# Fitting a helical minibinder to a Crp/Fnr family regulator

How can a small protein cover exposed hydrophobic side chains while accommodating the charges and backbone groups around them? This site on a Crp/Fnr family transcriptional regulator mixes all three, across helices, strands and loops.

Target: MYSVQDNLFTHMSKAPWFGALDLQERKVLLSEATPLHFGPGEYVFRQGDRPDGFYAVVQGAVKGSTLLENGKEAILGVLEPGIWFGEASMIDGLPRSHDATALNDSRVLRIGMEIFTDLMLRSSFARSIALLQATRMRSLYELIEDAMLRSTRARVARQLQRLARADTAASGSGCHVIAITQEMLAMMLGITRQTLALEIKEMAARGILAIEYGRIRIRSMDALREIEQNT

Starting binder: MEDDFLERFYRNAKKIKNREDLEFKIEIFIEVAAMDEDGDDYEAALALADEDWDDMTNEELIELLLGSDYRRYRQ

All structures and changes in binding here are computed, and none is confirmed by measurement. Each trial mutates the best design so far, called the reference. Residues belong to the binder unless marked as the target's.

## Trial 1: Asn12Trp/Lys25Leu

What follows when two polar side chains become hydrophobic?

Prediction: The variant is a poorer predicted binder. In the reference, Asn12 on helix 1 hydrogen-bonds to target Glu32 and the Ser31 backbone, while Lys25 on helix 2 bonds to the target backbone at Ser31 and Ala33. The replacements are unlikely to preserve this network, but no reliable complex emerges to show which matters.

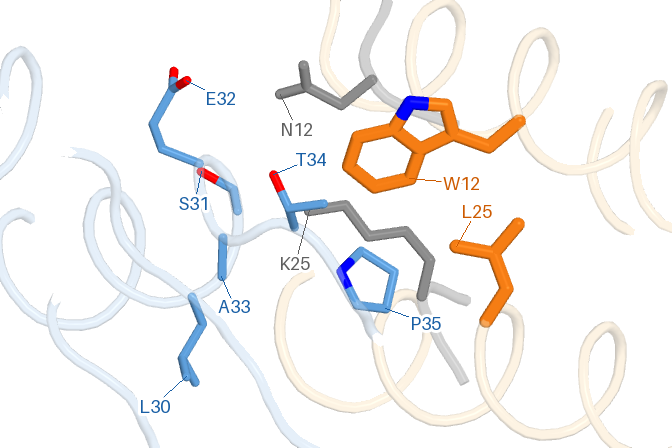
Lys25Leu and Asn12Trp near target Ser31, Glu32 and Ala33, with old side chains gray, new ones orange and target residues blue. The close-ups each come from a single predicted structure, whose polar contacts are dashed; the text goes by what most predictions agree on, which may be fewer bonds.

## Trial 2: Met1Tyr/Asp21Ser/Ile30Val

How does an aromatic N-terminus fare alongside two smaller helix 2 residues?

Prediction: Predicted affinity is essentially unchanged. Position 1 only grazes the target either way. Ser21 gives up aspartate's hydrogen bond to target His37, and Val30 keeps target Tyr2 while losing Val4, suggesting that those lost contacts are dispensable.

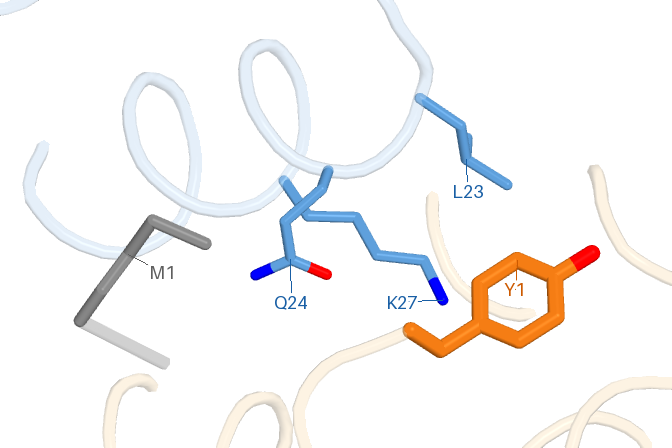
Met1Tyr near target Leu23, Gln24 and Lys27, with the old binder superimposed on the new pose.

## Trial 3: Phe9Lys/Glu31Pro/Asp50Val

What do lysine, proline and valine bring to three different helices?

Prediction: Together they are expected to hurt. Phe9 originally rests on target Ser31, Glu31 lies against target Asn7 and Phe9, and Asp50 is peripheral. The variant's placement is uncertain. Proline may distort helix 2, and lysine replaces a packing ring with a charge.

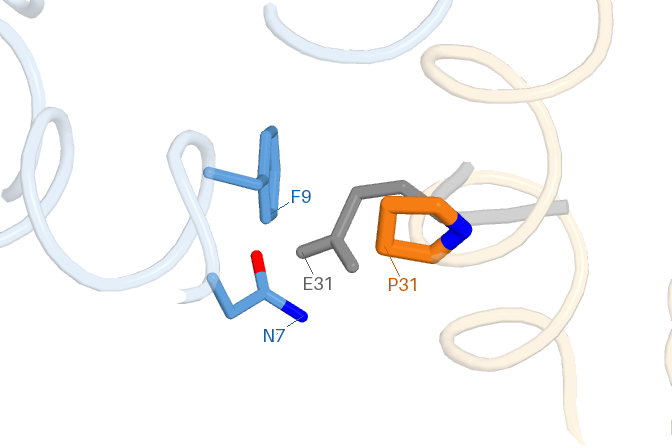
Glu31Pro beside target Asn7 and Phe9.

## Trial 4: Met35Glu/Ala49Ile

What about an acid on helix 2 and more bulk on helix 3?

Prediction: The variant performs comparably in silico. Position 35 shifts from target Leu23 to Phe9, Ile49 reaches target Tyr2, and Asp41 gains a salt bridge with target Lys27. New contacts need not bring a net benefit.

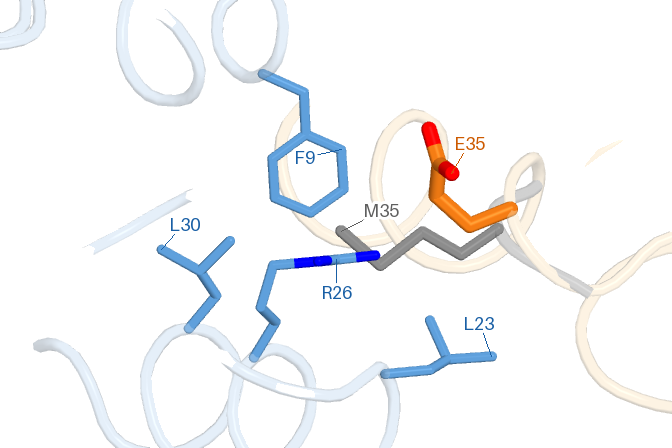
Met35Glu among target Phe9, Leu23, Arg26 and Leu30.

## Trial 5: Arg8Lys/Arg11Ala/Val32Ile

What happens if two arginines are replaced and a valine grows?

Prediction: This design is predicted to bind worse. Both helix 1 arginines form salt bridges with target Glu32 in the reference, and Val32 nestles against target Lys27 and Leu30. Weaker charge pairing or crowding could be responsible, but without a dependable model the cause stays open.

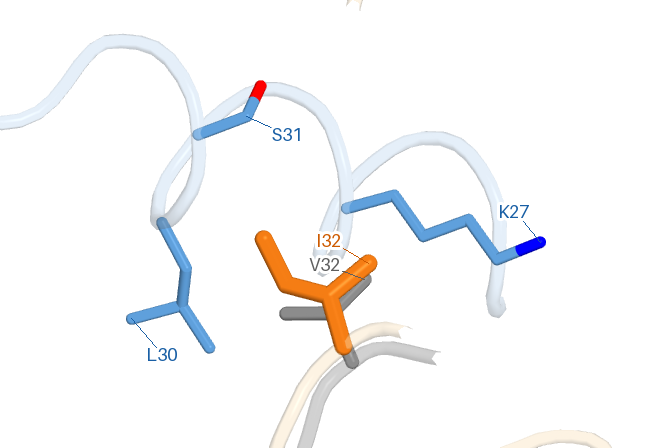
Val32Ile beside target Lys27, Leu30 and Ser31.

## Trial 6: Phe5Ile/Ile28Val

What comes of shrinking two hydrophobic side chains?

Prediction: Predicted affinity increases greatly, and this becomes the reference. Position 5 keeps target Lys27 and trades Ser31 for Val28. The binder's Val28, on helix 2, retains target Leu30 and Leu109 and adds Phe9 in this model.

Elsewhere, Phe24 reaches target Val108, and Ala49 makes a backbone hydrogen bond with target Tyr2. Smaller branched side chains may let the helices seat more closely, though neither mutation can be credited alone.

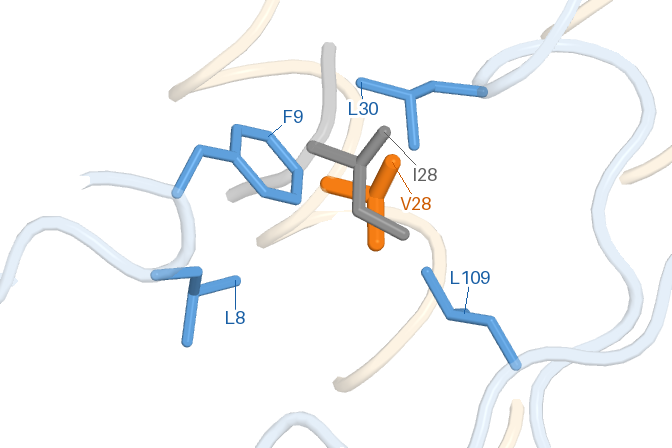
Ile28Val among target Leu8, Phe9, Leu30 and Leu109.

## Trial 7: Asp21Asn/Glu31Ser/Met35Thr

How do small, neutral polar residues suit helix 2?

Prediction: The variant is a better predicted binder and takes over as the reference, carrying all five mutations. Ser31 hydrogen-bonds to the target backbone at Leu8 and Phe9, where glutamate packed while bonding to target Tyr2. A short hydroxyl plausibly suits this close approach.

Asn21 exchanges the bond to target His37 for packing on Pro35, and Thr35 keeps target Phe9 but leaves Leu23. The individual contributions are unresolved.

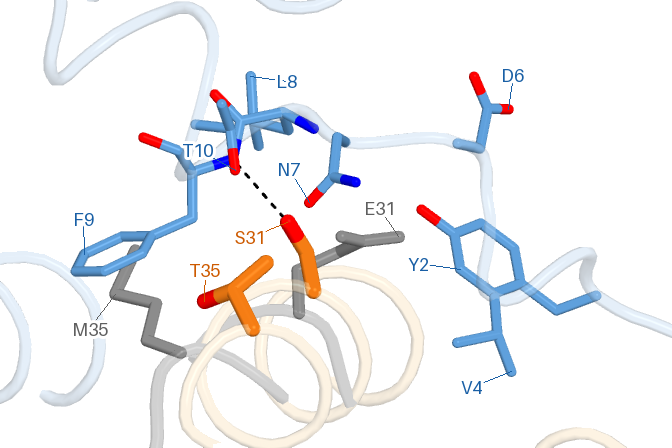
Glu31Ser and Met35Thr near target Tyr2, Asn7, Leu8 and Phe9.

## Trial 8: Asn12Lys/Phe24Thr/Lys25Phe

What if the aromatic ring moves one position along and residue 12 becomes basic?

Prediction: Predicted binding stays about level. Thr24 keeps target Pro35, Val58 and Arg107 but loses Val108 and Leu109. Phe25 replaces lysine's backbone bonds with packing on target Ser31. Fresh hydrogen bonds may compensate, including those from Lys12 to target Thr34 and from Glu20 to target His37.

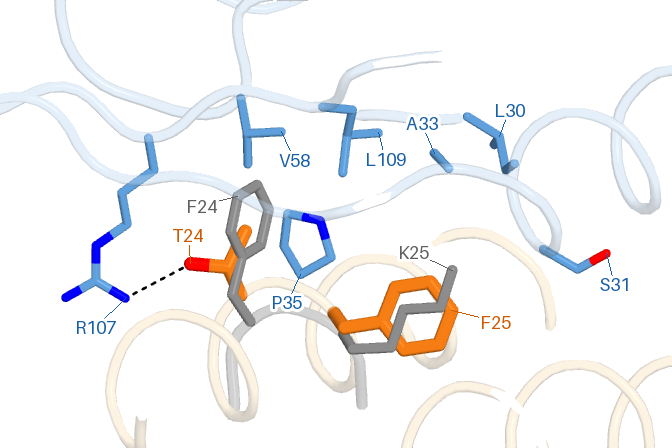
Phe24Thr and Lys25Phe near target Ser31, Pro35, Val58 and Arg107.

## Trial 9: Asn12Lys/Phe24Thr/Ala34Glu

How do the same mutations at 12 and 24 behave with an added acid?

Prediction: Again, expected affinity hardly moves. Lys12 forms a salt bridge with target Glu32, Thr24 hydrogen-bonds to target Arg107, and Glu34 reaches target Asn7, which alanine did not. These gains may offset reduced strand packing and the loss of Ser31's bonds to the target backbone.

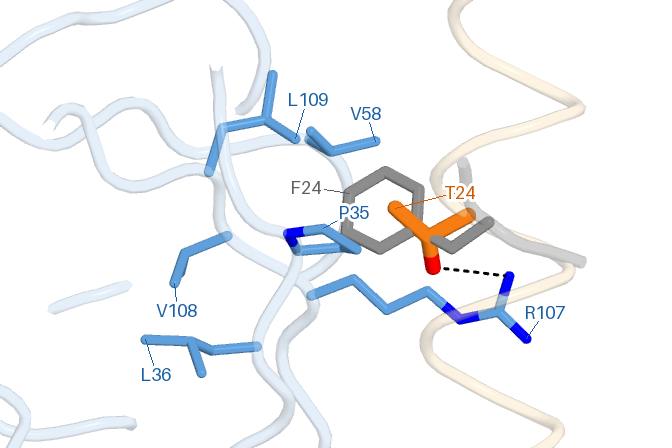
Phe24Thr beside target Pro35, Val58, Arg107 and Leu109.

## Trial 10: Phe9Trp/Glu27Asp/Ala49Ile

What is the effect of a larger ring, a shorter acid and a bulkier residue 49?

Prediction: The combination is expected to be neutral. Trp9 covers target Leu30 and Ser31 as phenylalanine does. Asp27 loses target Tyr2 but preserves the salt bridge to Arg107, and Ile49 makes no lasting contact. The main interactions appear conserved.

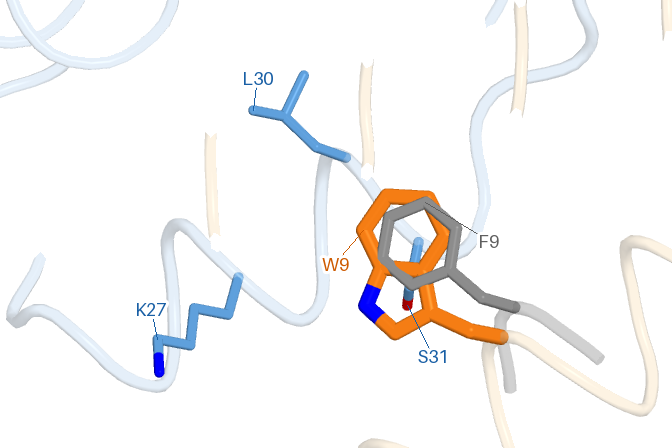
Phe9Trp beside target Lys27, Leu30 and Ser31.

## Trial 11: Phe9Gln/Arg11Tyr

What if helix 1 exchanges a ring for an amide, and a charge for a ring?

Prediction: The variant underperforms badly in silico. Gln9 loses target Leu30 and only brushes Ser31, while Tyr11 gives up the salt bridge to target Glu32. Ile5 also loses its packing, suggesting that helix 1 loosens. Either mutation could be responsible.

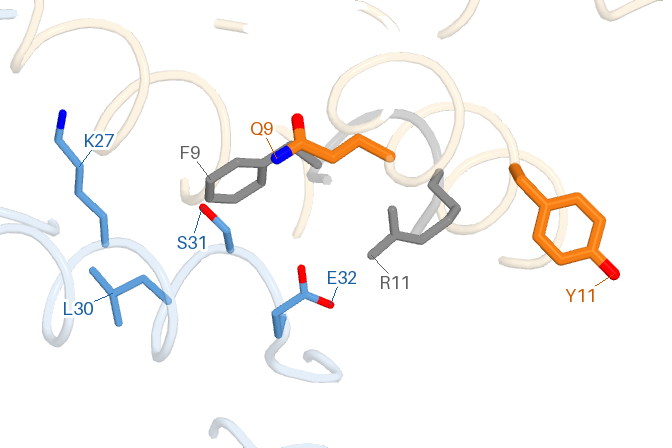
Phe9Gln and Arg11Tyr near target Leu30, Ser31 and Glu32.

## Trial 12: Val28Glu/Ala49Ser/Trp53Tyr

How does the interface respond to three more polar side chains?

Prediction: Predicted affinity decreases sharply. Glu28 still touches target Leu109, but placing a carboxylate in these hydrophobic surroundings probably costs hydration with little in return. Tyr53 also loses tryptophan's loop contact with target Tyr2, while position 49 remains marginal.

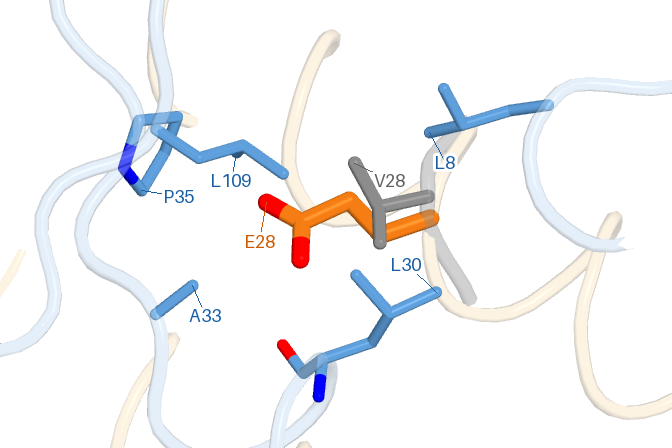
Val28Glu among target Leu8, Leu30, Ala33, Pro35 and Leu109.

## Trial 13: Lys25Phe/Asn58Thr

What does Phe25 do when paired with a helix 4 mutation?

Prediction: The design is a similar predicted binder. Neither residue at 58 steadily touches the target, so this nearly isolates position 25. Lysine's bonds to the target backbone at Leu30, Ser31 and Ala33 vanish, but the ring lies on target Ser31 and Pro35. Packing apparently can substitute.

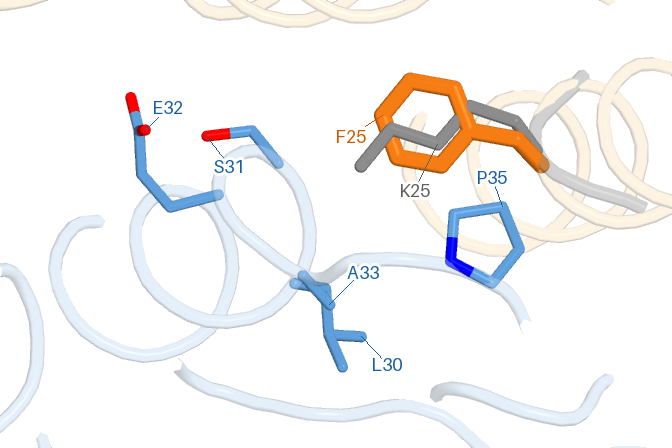
Lys25Phe beside target Leu30, Ser31, Ala33 and Pro35.

## Trial 14: Lys25Glu/Ile30Leu/Ala49Val

What follows from reversing a charge and reshaping two aliphatic residues?

Prediction: The variant is predicted to bind much worse. Glu25 retains target Pro35 but offers neither lysine's hydrogen bonds nor phenylalanine's broad surface, and nearby backbone carbonyls may repel it. Asn12 loses its bond to target Glu32, and Leu30 loosens against target Tyr2. Val49's added packing on the target's N-terminus does not make up the difference.

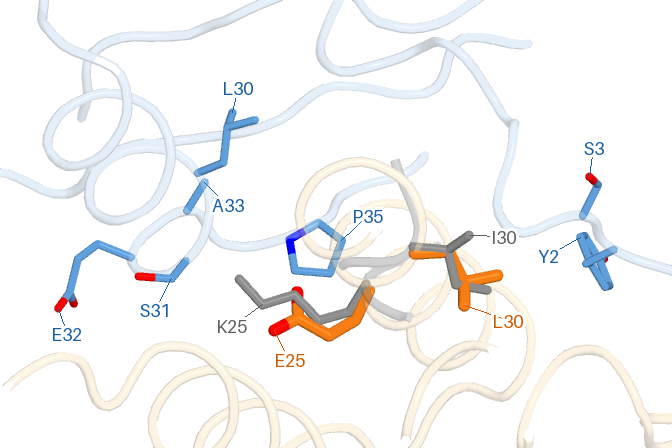
Lys25Glu and Ile30Leu near target Tyr2, Ser31, Ala33 and Pro35.

## Trial 15: Glu23Asp/Val28Ser/Ile30Asn

How does helix 2 fare with a shorter acid and two polar replacements?

Prediction: These mutations are expected to hurt severely. In the reference, Glu23 only skims target Arg107, whereas Val28 and Ile30 lie against target Leu109 and Tyr2. No trustworthy complex is obtained. Lost hydrophobic surface is a plausible cause, as is a less stable helix.

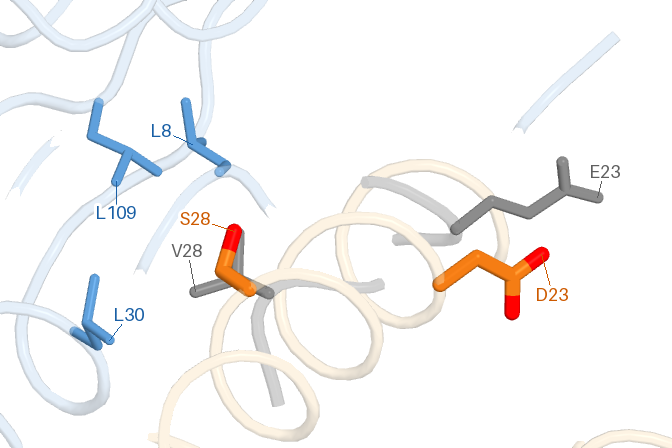
Val28Ser and Glu23Asp, with target Leu8, Leu30 and Leu109.

## What this target wants

The best design comes from trial 7 and carries Phe5Ile/Asp21Asn/Ile28Val/Glu31Ser/Met35Thr. It is a far better predicted binder than the start, with a confidently modelled interface.

Final binder: MEDDILERFYRNAKKIKNRENLEFKIEVFISVAATDEDGDDYEAALALADEDWDDMTNEELIELLLGSDYRRYRQ

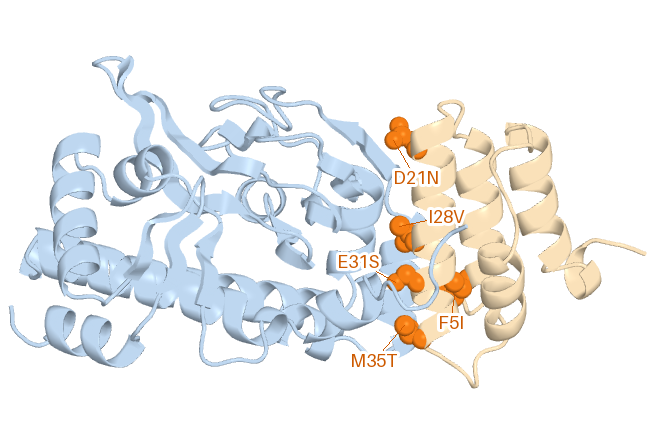
The final complex, with the target pale blue, the binder pale orange and side chains that differ from the start shown as orange spheres.

Helices 1 and 2 carry most of the interface. The predictions favor compact hydrophobic residues at 5 and 28, against the target's helix around Lys27 and its strand at Leu109. They also favor an aromatic ring at 9 over target Leu30 and Ser31, with Arg8 and Arg11 facing target Glu32.

Small, neutral polar residues at 21, 31 and 35 do well together. Val32 packs beside target Leu30, and Ile30 and Trp53 cover target Tyr2. There is latitude for lysine or phenylalanine at 25, either acid at 27, and Lys12 with Thr24 in the combinations tried.

The predictions argue against polar residues at 9 or 28, an acid at 25, proline within helix 2 and removal of Arg11. Each appears only alongside other mutations, so these cautions remain inferences.